The binder covers a patch of a Mycobacteriales stress-response A/B barrel domain-containing protein where a helical stretch runs through a short loop into a strand. The surface mixes hydrophobic side chains with arginines, and the binder is a nanobody.

Target sequence: MPVIHVVTFTFAPDVADEVMADLGAALDDFAPRTGAIRYYHGPDIGVRDGNAHYAVTAVFEGRNAFLDYISDPEHLRLIRDKVAPHLQSRSAVQFDVAPDGFNSPRDAAVFGSAR

Starting nanobody: EVQLVESGGGLVQPGGSLRLSCAASGRADLLLSMAWFRQAPGQEREFVAGIRVANGNTLYADSVRGRFTNSRDNSKNTLYLQMNSLRAEDTAVYYCAASHELGQNRNEYKNNSAYWGQGTLVTVSS

The two are predicted to dock like this:
């Protein structure tokens, strides 16, 4: 059963823009080695006050693929070097999704292989 | 793998001071958080202080705030707890804990810690 991982980062108030750009470049480089089916990340688009600053969302084939990702030394080094020095807070959730469990016909057409 | 060894416990009079050390060895370079817990006889293990390795940010239990100082020597992967103005209620076995996960609150420091030391006894007695 696929697993969706969502994490948000809120950085310290004086964090420089190049910190998030450097994080994004590191995540782009790492993405092919995550084992994820889908791996998305980016800064908040800035249209609502009070949001987190940066997010990663990914789809894994199952719980074991996610557990391999979270414990991967390359992932741990990336978090240590690019996230942890600047991080004020973090919020995360993982949830199971059936392959046909989309709430929108449009999403089912995009992600469903039978269509 | 990570191993944690606490030291520095002992007998001290009320109002005294003691400094605990926790040496981390093995793959300690990937630790993101470390913490101190304590357990008095017949009590549950309780959070004392937690620290983020990357920036030194420390969270204290209310009962120790202003009396205890949590700090880390990154070059030695060693966590310190300076305990001042000690009281009888501070008597406990003190445990070092560590994680590859960031800590944000006492529950995360407790629940995310994958590595625990064997403890060092602190006795505060007249």
């Amino acid at each position: 059963m696929p697993v969706i991982h969502v994490v948000t980062f809120t950085f310290a108030p004086d964090v420089a823009d190049e910190v998030m750009a450097d994080l994004g470049a590191a995540l782009d480089d790492f993405a092919p080695r995550t084992g994820a089916i889908r791996y998305y990340h980016g800064p908040d688009i800035g249209v609502r006050d009070g949001n987190a600053h940066y997010a990663v969302t990914a789809v894994f084939e199952g719980r074991n693929a996610f557990l391999d990702y979270i414990s991967d030394p390359e992932h741990l080094r990336l978090i240590r070097d690019k996230v942890a020095p600047h991080l004020q807070s973090r919020s995360a959730v993982q949830f199971d999704v059936a392959p046909d469990g989309f709430n929108s016909p449009r999403d089912a057409a995009v992600f469903g292989s039978a269509r | 793998e990570v191993q944690l060894v606490e030291s520095g416990g002992g007998l001290v009079q009320p109002g005294g001071s003691l400094r605990l050390s926790c040496a981390a060895s093995g793959r300690a370079d990937l630790l993101l958080s470390m913490a101190w817990f304590r357990q008095a006889p017949g009590q549950e293990r309780e959070f004392v202080a937690g620290i983020r390795v990357a920036n030194g940010n420390t969270l204290y239990a209310d009962s120790v705030r202003g009396r205890f100082t949590n700090s880390r020597d990154n070059s030695k992967n060693t966590l310190y707890l300076q305990m001042n103005s000690l009281r009888a209620e501070d008597t406990a076995v003190y445990y070092c804990a560590a994680s590859h996960e960031l800590g944000q609150n006492r529950n995360e420091y407790k629940n995310n810690s994958a590595y625990w030391g064997q403890g060092t006894l602190v006795t505060v007695s007249s």

All structures here are computed, and the effect of each substitution is inferred from those models rather than measured. Numbering is sequential along each chain, with no antibody scheme.

At the start, the binder's CDR1 sits on the target's helical stretch: D29 forms a salt bridge and a backbone hydrogen bond with R80, L30 rests on P73, L76 and R77, and L32 on I79 and R80. In CDR2, R52 hydrogen-bonds to the target backbone at L87 and Q88, while A54 touches target A84 and P85. In CDR3, H100 meets target L76, L102 meets target A84 and L87, and Q104 and E108 engage target R90. Each step modifies the working design, meaning the best so far, and is judged against it.

Here's my read on L30Y+R52K: probably a large loss in predicted affinity. The variant has no reliable pose, so its contacts are unknown. A ring may crowd the leucine's place on the target helix, or lysine may miss arginine's backbone bonds, but this step cannot separate them.

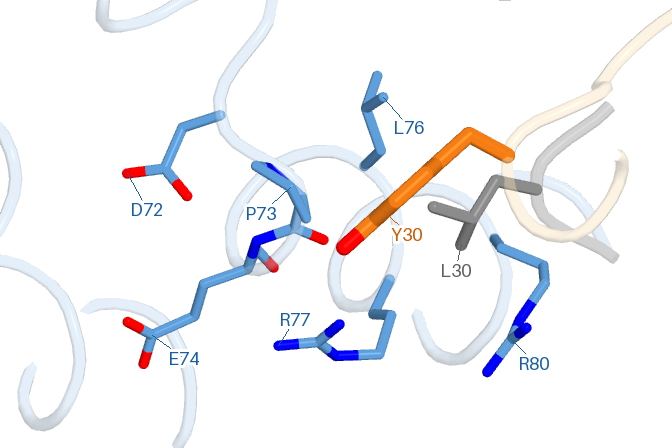
L30Y overlaid on the earlier pose near target P73, L76, R77 and R80, with the old side chain gray, the new one orange and target residues blue. Each close-up shows one of several predicted models, with close polar atoms joined by dashes; a bond that most other predictions lack is treated as absent in the text.

Variant L30W is predicted to be strongly affinity-lowering. This substitution alone leaves the model unable to place the binder confidently. I infer that the spot against target P73, L76 and R77 suits a compact leucine better than a broad, rigid indole.

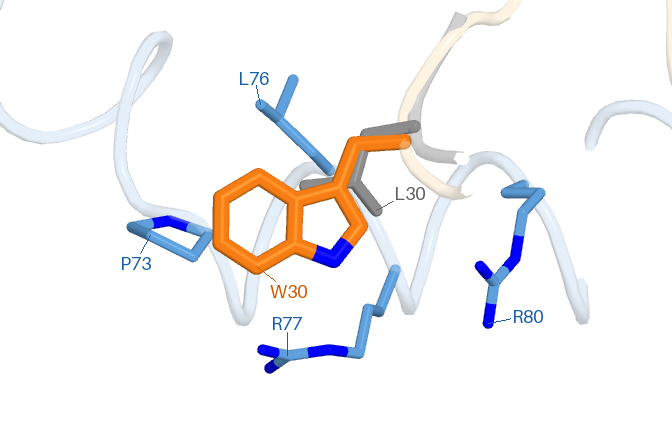
L30W beside target P73, L76, R77 and R80.

When introduced into this binder, D29Y+L30F+R52W+E101T greatly impairs modelled binding. Again no dependable pose emerges. The set removes the acid paired with target R80 and alters two other contact residues, so no single substitution can be blamed.

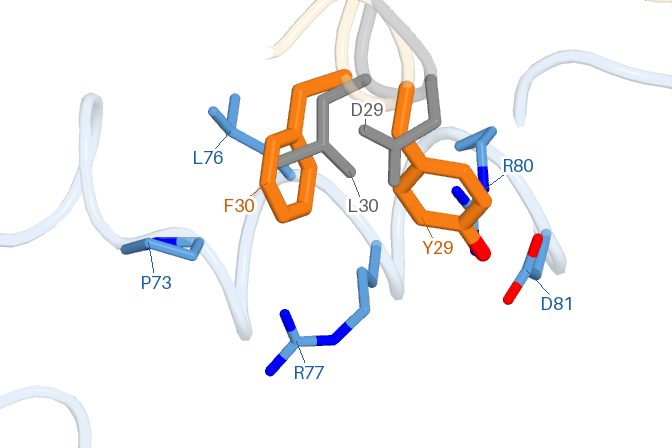
D29Y+L30F overlaid on the earlier pose near target P73, L76, R77 and R80.

My comment on L32M+R52D+N55M+Q104H: it seems to hurt predicted binding badly, and the binder's placement is uncertain. Aspartate cannot donate hydrogen bonds as R52 does, and histidine may disturb Q104's fit against target S89 and R90, but both are guesses. The starting sequence remains the working design.

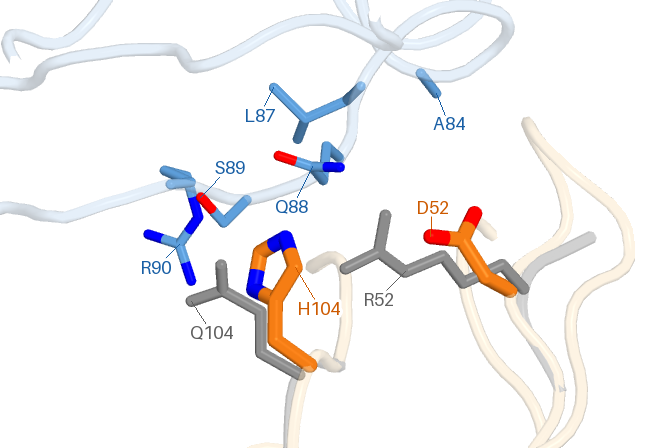
R52D+Q104H overlaid on the earlier pose near target L87, Q88, S89 and R90.

The computed effect of E101D+L102F on binding, judged against the working design, is an improvement. Binder E101 has no consistent partner, whereas the shorter D101 makes a salt bridge with target R90. F102 keeps leucine's contacts with target A84 and L87, adds I79 and V83, and forms a backbone hydrogen bond with R90. Elsewhere, binder L30 picks up target R80 and binder A54 loses target P85. Charge pairing and fuller hydrophobic packing could each help, and both substitutions are carried forward.

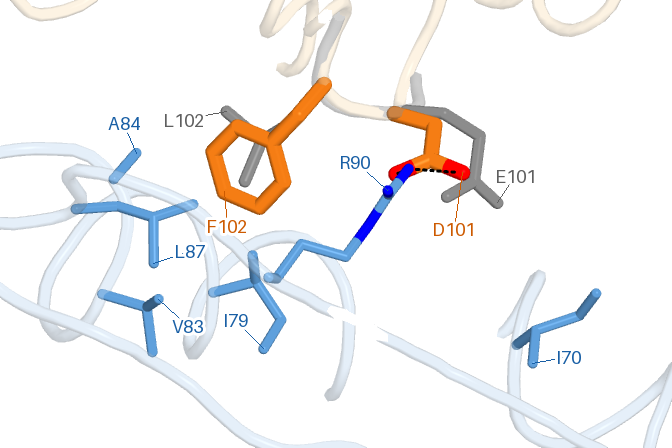
E101D+L102F with target I79, V83, A84, L87 and R90.

With R52S, the complex is predicted to form much less readily. The hydrogen bonds to target L87 and Q88 disappear, and serine, presumably too short, makes no lasting contact in their place. Binder F102 also loses its backbone bond to target R90.

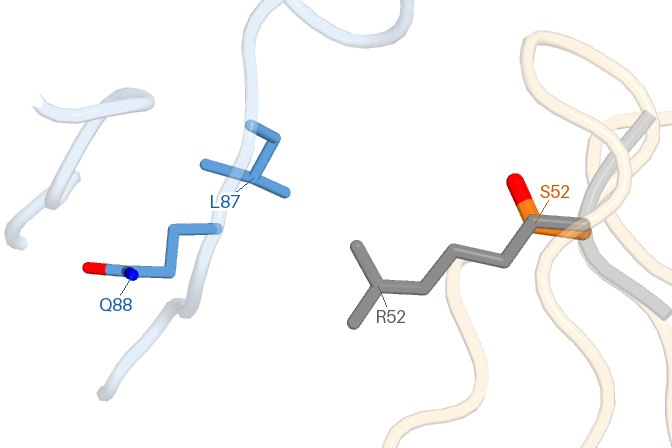
R52S beside target L87 and Q88.

My read on D29R: probably a steep drop in predicted affinity. The backbone hydrogen bond with target R80 survives, but the salt bridge goes, as does binder L30's packing on R80. Two positive charges now sit together, which suggests that the acid itself matters here.

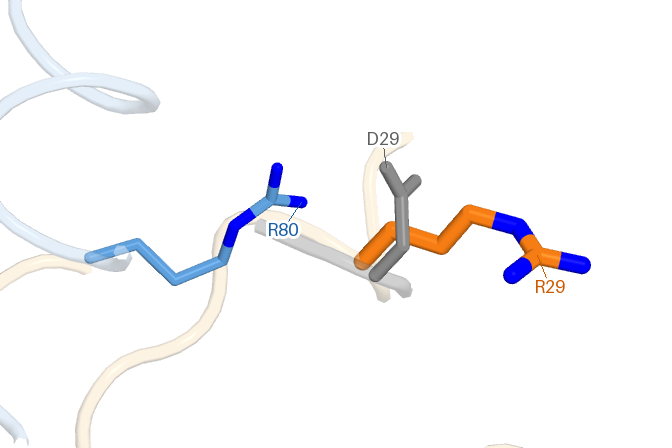
D29R beside target R80.

Variant D29F+L32Y+H100Y+N112L comes out as strongly affinity-lowering in the prediction, with no trustworthy pose. It removes the acid again and puts larger rings where binder L32 and H100 meet target R80 and L76. Lost charge pairing and crowding are both plausible causes.

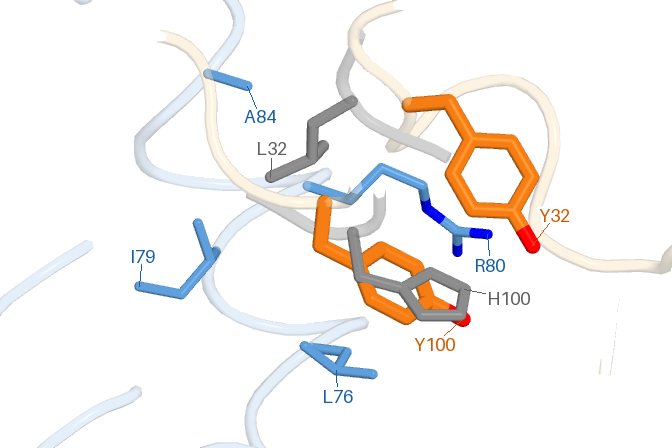
L32Y+H100Y overlaid on the earlier pose near target L76, I79, R80 and A84.

Introduced on its own, R52K sharply impairs predicted binding. Lysine keeps the charge but only grazes target Q88, and the backbone bonds to L87 and Q88 are gone. Positive charge alone is apparently not enough at this position.

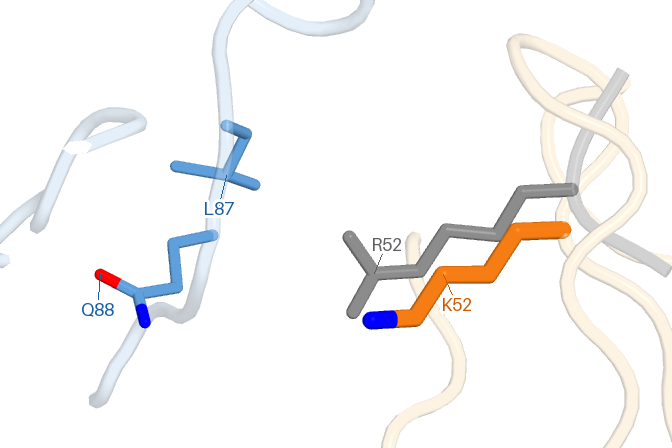
R52K beside target L87 and Q88.

As for F102W, it seems to hurt modelled binding severely. Tryptophan reaches target F9 and touches I79, L87 and R90, but gives up V83, A84 and the backbone bond to R90. The larger ring probably cannot settle where phenylalanine does.

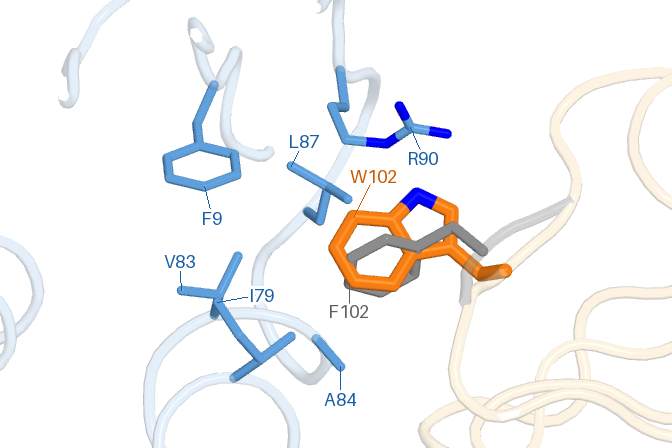
F102W among target F9, I79, V83, A84, L87 and R90.

The predicted effect of L30I on binding is a reduction. Isoleucine holds on to target L76 and R80 but loses R77. Since it matches leucine in size, its branching closer to the backbone is the likely problem.

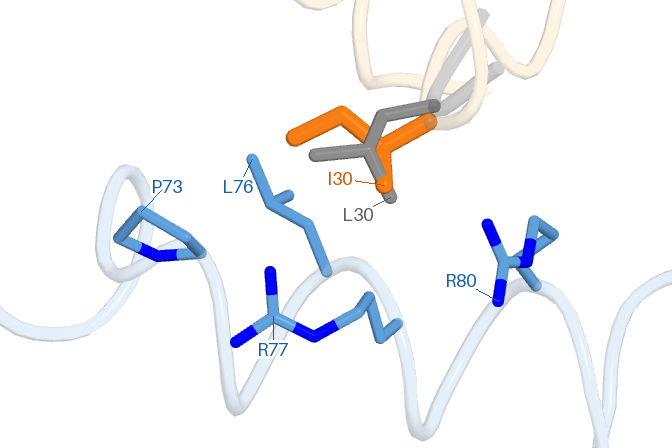
L30I with target P73, L76, R77 and R80.

With L30I+N55H, the modelled complex forms less readily. Binder I30 again misses target R77. Where N55 only brushes target L87, H55 bonds to its backbone and rests on P85, but binder F102 loses its bond to target R90. The new contacts do not rescue the pair, and the working design is still the one carrying E101D+L102F.

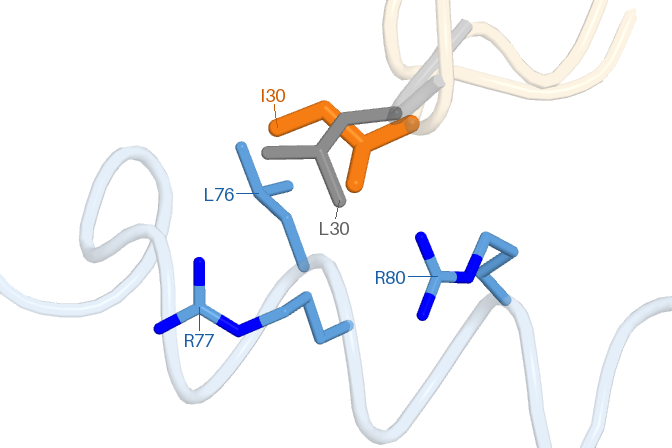
L30I beside target L76, R77 and R80.

Here's my read on R52W: probably a gain in predicted affinity. Tryptophan trades arginine's hydrogen bonds for packing on the same target residues, L87 and Q88. Binder N55 now bonds to the target backbone at A84 and L87, and binder A54 regains target P85. I infer that position 52 needs firm contact, which a guanidinium or an indole supplies and serine or lysine does not. R52W joins the working design, even though it was part of an earlier set that fared badly.

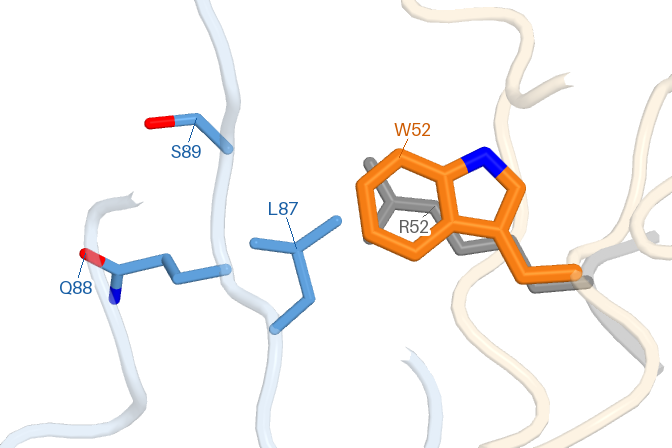
R52W against target L87, Q88 and S89.

Variant E108Y is predicted to be affinity-lowering. By now binder E108 makes only marginal contact with target R90, while tyrosine forms a hydrogen bond to it. The contacts do not explain the loss, though removing a negative charge near that arginine may contribute.

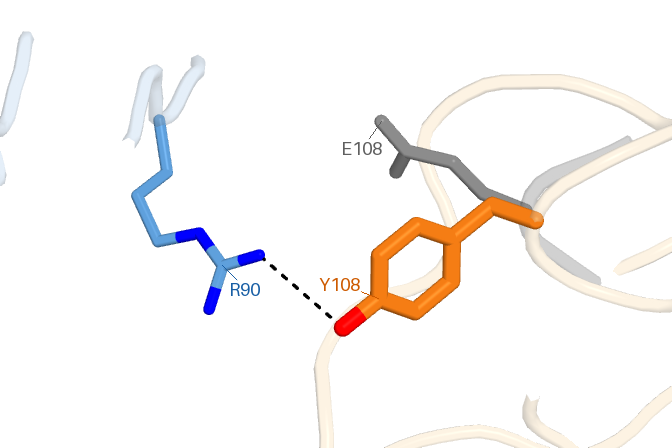
E108Y beside target R90.

Added to the working design, A54I+N57L+G103L+N107R improves predicted binding. Binder I54 keeps alanine's contacts with target A84 and P85 and extends to R80, and binder F102 recovers contact with target V83. On the binder, L57 only skims target L87 and Q88, while L103 and R107 have no regular partner. The added packing at 54 is a tempting explanation, but it is never isolated, and all four are carried forward.

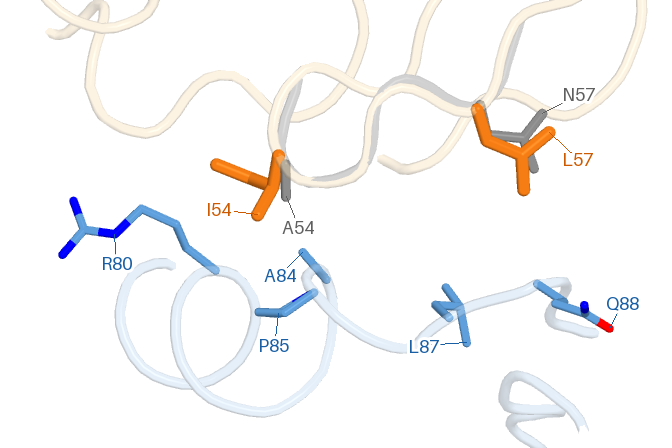
A54I+N57L with target R80, A84, P85, L87 and Q88.

My comment on L30F+L57M+D101E+Q104T: it seems to hurt predicted binding a great deal. Binder F30 adds target P73 and R80 to its contacts, and M57 settles on target Q88. However, E101 loses the salt bridge to target R90, and T104 gives up glutamine's backbone bond and most of its packing there. The looser hold on R90 may outweigh the additions, though the ring at 30 could also be costly.

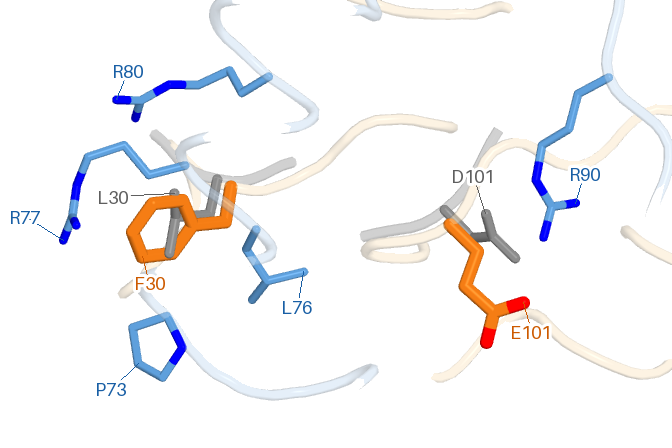
L30F+D101E with target P73, L76, R77, R80 and R90.

The best design overall carries R52W+A54I+N57L+E101D+L102F+G103L+N107R. It has a confidently modelled interface and is predicted to bind far better than the start.

Final nanobody: EVQLVESGGGLVQPGGSLRLSCAASGRADLLLSMAWFRQAPGQEREFVAGIWVINGLTLYADSVRGRFTNSRDNSKNTLYLQMNSLRAEDTAVYYCAASHDFLQNRREYKNNSAYWGQGTLVTVSS

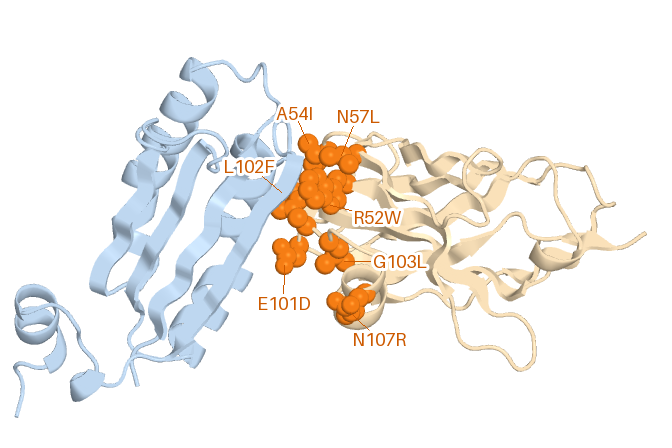
The whole final complex, with the target pale blue, the binder pale orange and the side chains that differ from the start as orange spheres.

The predictions favor a binder that pairs an acid with each of two target arginines: D29 with R80, and D101 with R90, supported by Q104. Between them, they favor phenylalanine at binder position 102 against target I79, V83, A84 and L87, and leucine at 30 against target L76 and R77. In CDR2, the preferred arrangement has W52 lying on target L87 and Q88, N55 bonding to the target backbone, and I54 covering target A84 and P85. The support for D101, Q104, N55 and I54 comes only from contacts and combined substitutions.

They disfavor arginine at binder position 29, isoleucine or tryptophan at 30, serine or lysine at 52, tryptophan at 102 and tyrosine at 108. Every variant with an aromatic ring at 30 fares badly, and a new contact is no guarantee of a predicted gain when an existing hydrogen bond or charge is given up for it.